Biochemist: The target is a type II toxin-antitoxin system RelE/ParE family toxin from Weeksellaceae.

Target sequence: MVEKIIWTTQAKNELFDILDYWKNRNKSTIYSQKLFQLIQNQINLIILFPEIGRKTNFEDVRVKIIKEYLLFYEVKDSNLYILTIKSSKQNPNKFRIK

Starting minibinder: MSEADKKLEEIIKELEKDDEDAQFGALIALKKLLKQGKKVSPEKLEKAKKRLKEIAEKNPLLAGMAIFLIEEIEEIEEKQKN

Structure prediction before any mutation:
Amino acid sequence: MVEKIIWTTQAKNELFDILDYWKNRNKSTIYSQKLFQLIQNQINLIILFPEIGRKTNFEDVRVKIIKEYLLFYEVKDSNLYILTIKSSKQNPNKFRIK
Amino acid sequence: MSEADKKLEEIIKELEKDDEDAQFGALIALKKLLKQGKKVSPEKLEKAKKRLKEIAEKNPLLAGMAIFLIEEIEEIEEKQKN
């Protein structure tokens, strides 16, 4: 049973970048707030059903699709680790580490 | 007062508004400021952290973002002790 949710520093940074992107694109926070709520709701679902996400090539790492984003997670020692959030649309400009 | 301190003061004012959209934008602005790694007043950091705790208690929608920023501020404060 999951007792604690742990976000990596990378995943936290990615979340804020995603929310900022939509705020700037839409000139409004409305979608960013809805997207954040949706992400939190999906994490709560993972807590109840940890195997709901698809297996990946990395041992014990699973992925859940949320809109156009891929949420990579792992359950270990009763902790849910939110590892990284990537765009599923893999568009050309993936070049930079932050 | 530095440019970073001026920005932090503006961000705190936005966090203090009774306006969820202003608070959400301020949380994003605070993250950007902390990411720059520039020195800011410890007193203003504590003021921001206090307001973030109030937001986390009162607004479930914003609580997660507020908690992440509290954690980041505490990491910055720990590093400055060493």

Structural biologist: All structures here are modelled complexes, so every binding outcome is a prediction rather than a measurement.

Biochemist: Take F24→V + F68→M in the binder. F24, in helix 2, lies against target T29, S32 and Q33; F68, in helix 4, against target W7, K12 and F16. Is this variant worse than the start?

Structural biologist: No, it is predicted to be better and becomes the baseline. V24 gives up S32, M68 adds L15, and binder D21 gains a hydrogen bond to the target's T29 backbone. Flexible methionine may fit its mostly hydrophobic patch well, but neither swap can be credited alone.

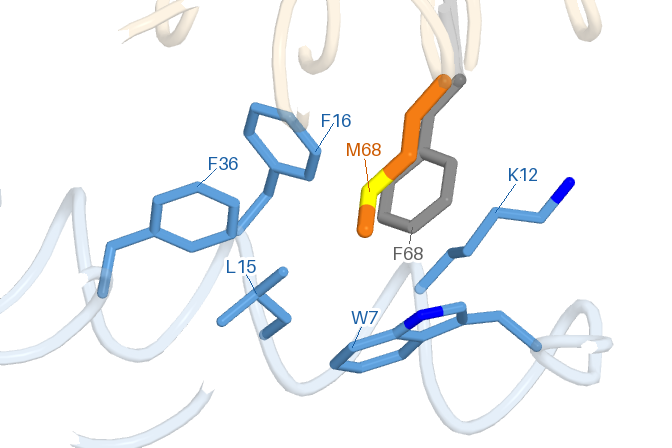
F68→M beside target W7, K12, L15 and F16, with the old side chain gray, the new one orange and target residues blue. Only one of the repeated predictions is pictured each time, with dashes for its possible hydrogen bonds; the text counts only contacts that most of the models share.

Biochemist: In helix 4, L61 grazes target F36, Q37 and Q40, while M65 rests on F16 and F36. Is L61→V + M65→Y a gain or a loss?

Structural biologist: Seemingly a large loss. V61 meets F36 and Q37. Y65 reaches L15 and hydrogen-bonds to the F36 backbone but leaves F16, and binder D21 loses its T29 backbone bond. The rigid ring may fit poorly where methionine bends.

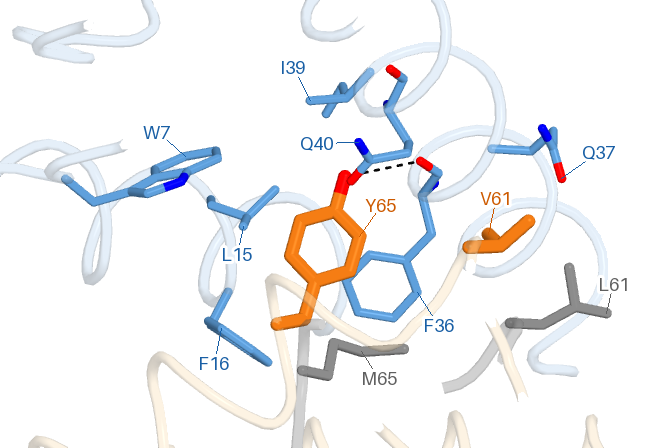
L61→V + M65→Y near target L15, F16, F36 and Q37.

Biochemist: Also in helix 4, G64 brushes target F36 and L69 touches F16. Does G64→K + L69→I favour binding or disfavour it?

Structural biologist: Neither, in the models. K64 reaches F36 and Q40 without evident benefit, and I69, similarly hydrophobic, keeps F16. The baseline stays.

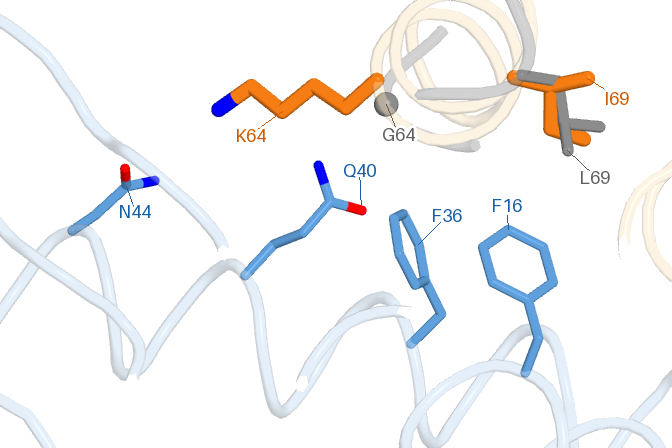
G64→K + L69→I near target F16, F36 and Q40.

Biochemist: D21, in helix 2, hydrogen-bonds to target T29, nearby L27 skims F16, and M65 covers F16 and F36. Is D21→F + L27→E + M65→E a help or a hindrance?

Structural biologist: A major predicted hindrance, with no reliable binding geometry. Removing a polar partner for T29 and bringing carboxylates toward aromatic rings could both be costly.

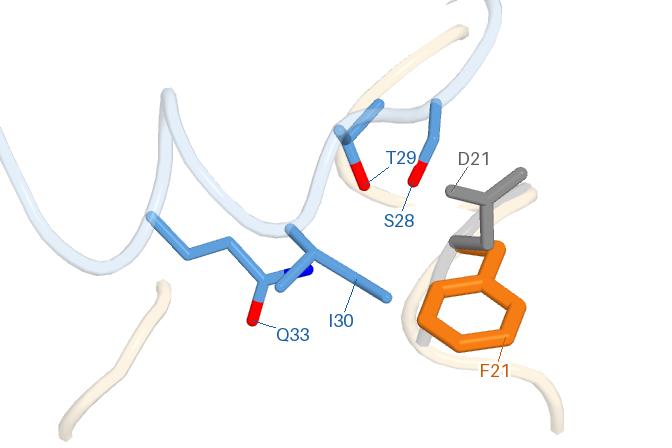
D21→F, overlaid on the baseline's pose, near target T29 and Q33.

Biochemist: In helix 2, K31 hydrogen-bonds to target N13 and leans on F16, while K35 salt-bridges D17. L61 has only glancing contacts. What is expected of K31→R + K35→R + L61→M?

Structural biologist: Likely comparable to the baseline, which stays. The arginines preserve those interactions, presumably by keeping length and charge. R35 adds a hydrogen bond to N13 and M61 meets Q37, while binder L69 slips off F16.

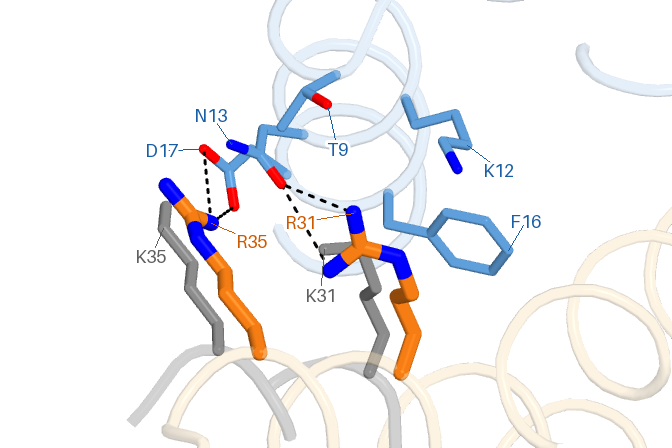
K31→R + K35→R beside target N13, F16 and D17.

Biochemist: I28, in helix 2, sits against target L19, D20 and K23; K35 touches N13 and pairs with D17. Is I28→V + K35→R worse?

Structural biologist: Yes, far worse by prediction. R35 keeps both partners, but V28 retains only D20. Valine is one carbon shorter, so I suspect it leaves a gap.

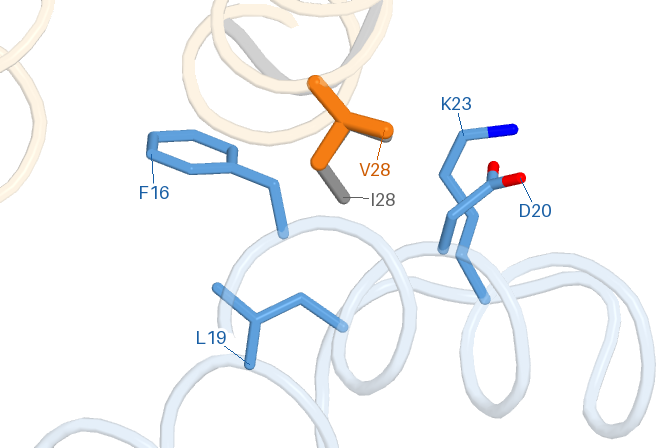
I28→V facing target L19, D20 and K23.

Biochemist: Now E20→L + I28→Y + K31→M, all in helix 2. Binder E20 grazes target Q33, I28 contacts L19, D20 and K23, and K31 engages N13 and F16. Gain or loss?

Structural biologist: Seemingly a heavy loss, and the complex cannot be placed with confidence. Tyrosine may crowd isoleucine's niche, and methionine lacks lysine's hydrogen-bond donor for N13.

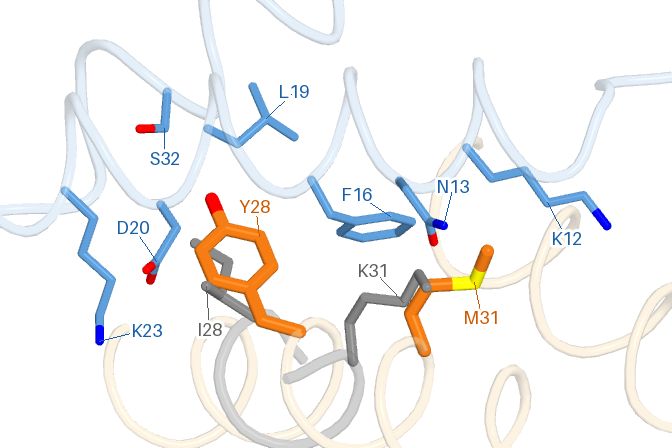
I28→Y + K31→M near target N13, F16, L19, D20 and K23.

Biochemist: Again in helix 2, E20 only brushes target Q33, and binder Q36 has no lasting contact. Does E20→Q + Q36→E favour binding?

Structural biologist: It is predicted to, and both swaps join the baseline. Q20 now rests on Q33 and hydrogen-bonds to it, while E36 stays clear of the target. An amide both donates and accepts hydrogen bonds, which plausibly suits Q33, though the swaps aren't separated.

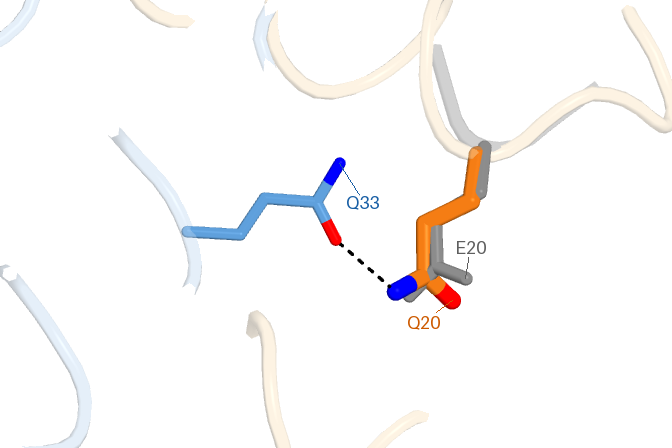
E20→Q beside target Q33.

Biochemist: D21 bonds to target T29, backbone included, L61 skims F36 and Q37, and I76, in helix 4, has no steady partner. What is your verdict on D21→S + L61→F + I76→V?

Structural biologist: Neither help nor hindrance, as modelled, so nothing is kept. F61 spreads over Q33, F36 and Q37, and V76 stays uninvolved. S21 still bonds to T29 but loses its backbone, while binder K31 and K35 stop leaning on K12 and N13, respectively. These changes may cancel.

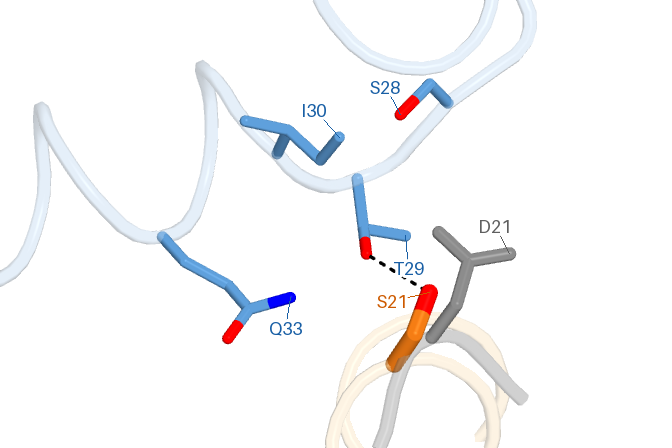
D21→S near target S28, T29, I30 and Q33.

Biochemist: And the expected outcome of just D21→S + L61→F, replacing the same T29 partner and lightly engaged leucine?

Structural biologist: Likely comparable to the baseline again. The contacts shift identically, so I76→V appears immaterial.

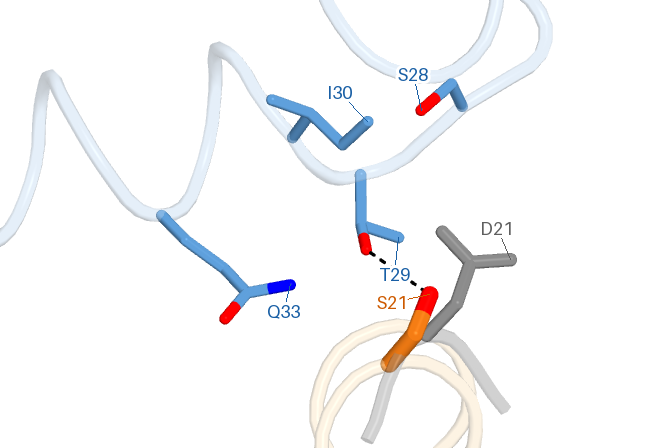
D21→S with target T29 and its neighbours.

Biochemist: V24 touches target T29 and Q33, and I28 spans L19, D20 and K23. Is V24→F + I28→V worse?

Structural biologist: Yes, much worse in the prediction. F24 adds L19 and S32, and binder D21 trades its T29 backbone bond for one to Q33. V28 again holds only D20, a shortfall the ring apparently cannot offset.

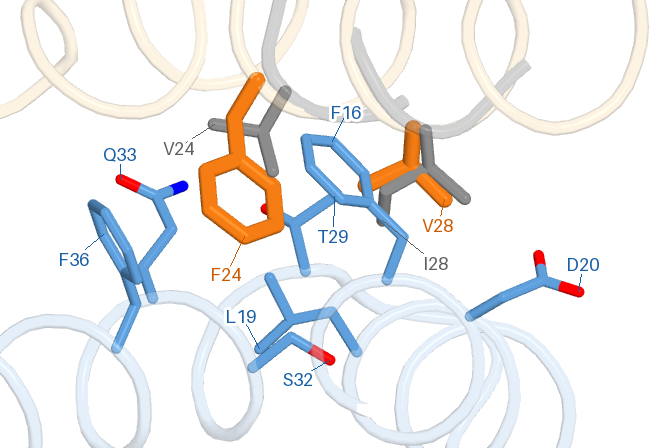
V24→F + I28→V near target L19, D20, T29, S32 and Q33.

Biochemist: I28→V + K31→R alters that same isoleucine and the lysine touching target K12, N13 and F16. Gain or loss?

Structural biologist: A large computed loss. R31 keeps N13 and F16 but not K12, and V28 loses L19 and K23. I28→V never appears alone, but as the swap common to these losses, it is the likely cause.

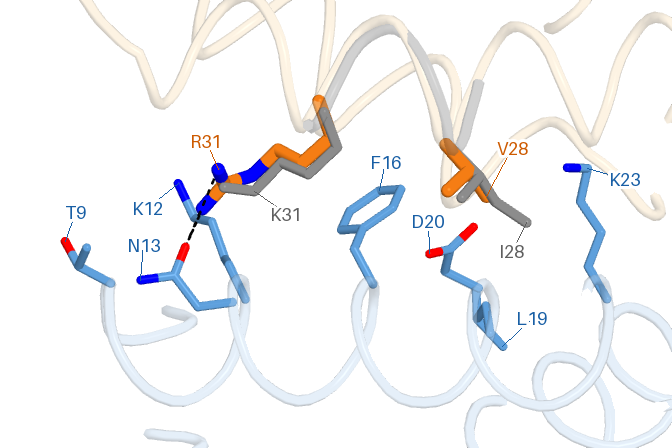
I28→V + K31→R near target N13, F16, L19, D20 and K23.

Biochemist: V24 meets target T29 and Q33, K31 bonds to N13, and L69 rests on F16. Does V24→K + K31→H + L69→Y favour binding or disfavour it?

Structural biologist: The models strongly disfavour it and give no trustworthy arrangement. Added charge at 24, shorter reach at 31 or extra bulk at 69 could each contribute.

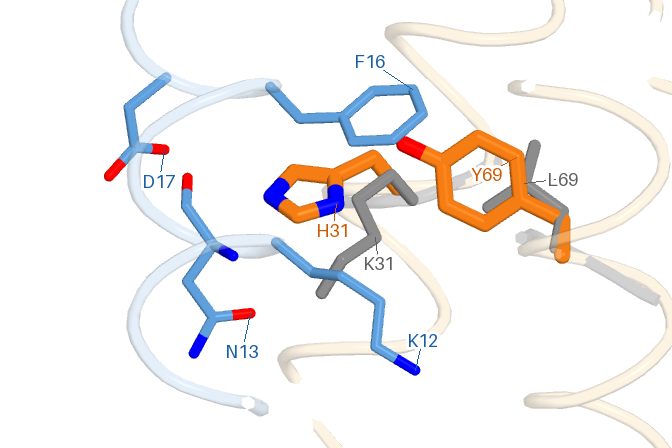
K31→H + L69→Y, overlaid on the baseline's pose, near target N13 and F16.

Biochemist: K31 lies along target K12, N13 and F16, and M68 now contacts W7 and L15. Does K31→R + M68→R help or hinder?

Structural biologist: It is predicted to hinder severely, leaving the docking uncertain. Arginine at 31 is tolerated in an earlier variant, so I suspect R68, which brings charge to a hydrophobic patch near the target's positive K12.

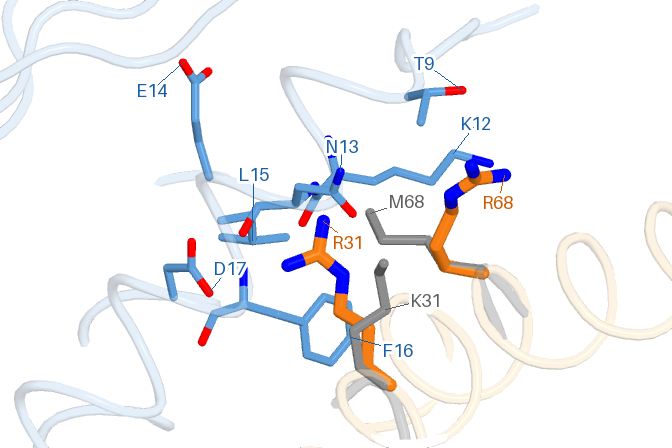
K31→R + M68→R, overlaid on the baseline's pose, near target K12, N13, L15 and F16.

Biochemist: D21 hydrogen-bonds to target T29, and E71, in helix 4, sits loosely by K12. What is expected of D21→P + E71→K?

Structural biologist: Likely much impaired. P21 bonds to T29 only through backbone, K71 finds no stable partner, and binder K31 loses K12. Proline has no polar side chain and may strain the helix, while K71 may be repelled by K12.

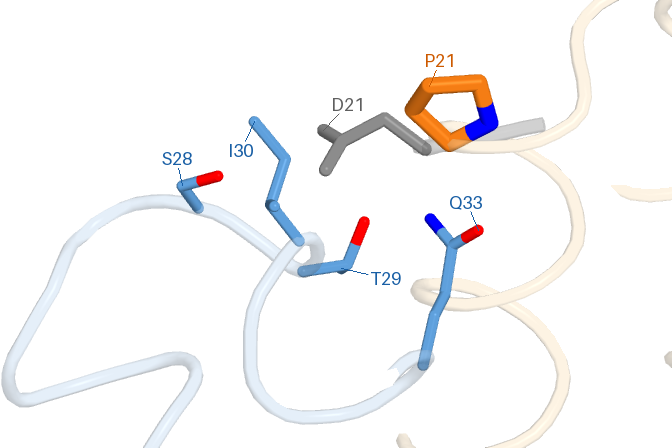
D21→P beside target T29 and I30.

Biochemist: V24 contacts target T29 and Q33, L27 brushes F16, and M65 nestles among F16, L19 and F36. Is V24→E + L27→A + M65→Q worse?

Structural biologist: Yes, predicted far worse, with no dependable complex. Polar groups at 24 and 65 may shed water without compensation, and alanine could loosen the binder's own packing.

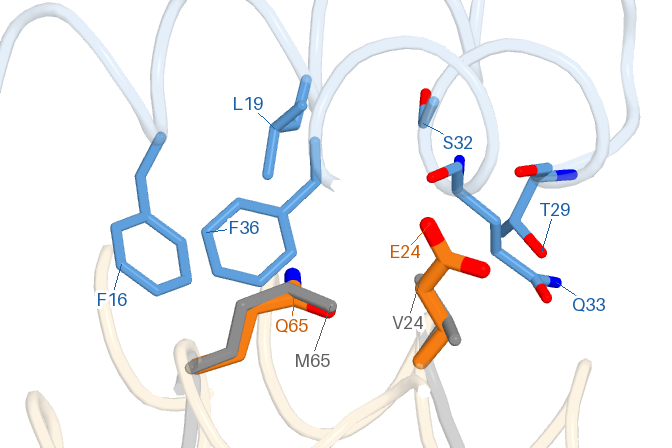
V24→E + M65→Q, overlaid on the baseline's pose, near target F16, L19, T29, Q33 and F36.

Biochemist: D21 bonds to target T29, L27 skims F16, and K31 touches K12, N13 and F16. Is D21→L + L27→E + K31→H a gain or a loss?

Structural biologist: Seemingly a steep loss. L21 keeps a backbone bond to T29 and meets I30, E27 still skims F16, H31 keeps N13 and F16, and binder M68 gains F36. Contacts hardly explain it; glutamate may be unwelcome at 27, or polarity missed at 21.

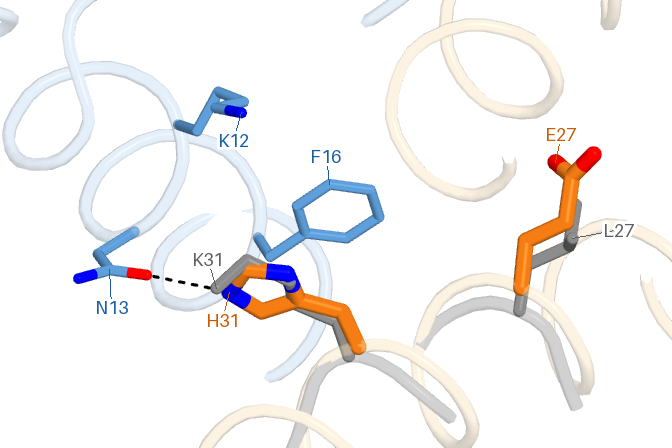
L27→E + K31→H near target K12, N13 and F16.

Biochemist: D21 bonds to target T29, V24 touches T29 and Q33, and L61 grazes F36 and Q37. Does D21→S + V24→F + L61→F favour binding or disfavour it?

Structural biologist: The prediction favours it, and all three are kept. S21 bonds to Q33, F24 adds L19, S32 and F36, and F61 covers Q33, F36 and Q37, although binder I28, K31 and K35 each shed a contact. Since D21→S + L61→F is a wash, restoring F24 makes the difference in this setting, perhaps because both rings meet F36.

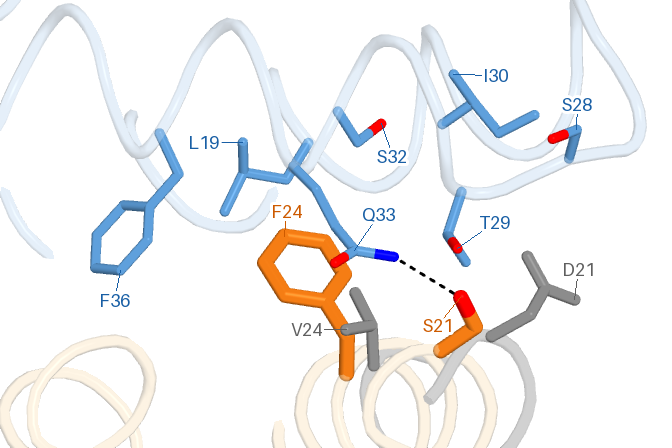
D21→S + V24→F near target L19, T29, S32, Q33 and F36.

Biochemist: Which design is best overall, and what does this target want?

Structural biologist: That last variant, predicted to bind far better than the start, with a confidently modelled interface: MSEADKKLEEIIKELEKDDQSAQFGALIALKKLLKEGKKVSPEKLEKAKKRLKEIAEKNPFLAGMAIMLIEEIEEIEEKQKN

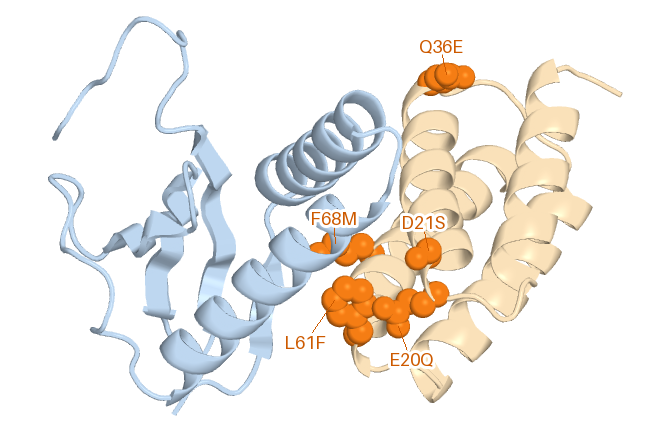
The final complex, with the target pale blue, the binder pale orange and side chains differing from the start as orange spheres.

Structural biologist: The predictions favour a hydrophobic centre from binder helices 2 and 4. Flexible M65 and M68, with L69, surround target F16, and M68 also reaches W7 and L15. I28 meets target L19, and aromatic F24 and F61 work in combination around Q33 and F36.

At the rim, they favour neutral, polar Q20 and S21 for target Q33, a long donor such as K31 for N13, positive K32 and K35 for D20 and D17, and negative E71 for K12.

They argue against shrinking I28, putting tyrosine or polar residues at 65, adding charge at 24, 27 or 68, making 21 nonpolar and reversing the charge at 71. Those warnings all come from combined swaps, and the case for keeping I28 is the most consistent.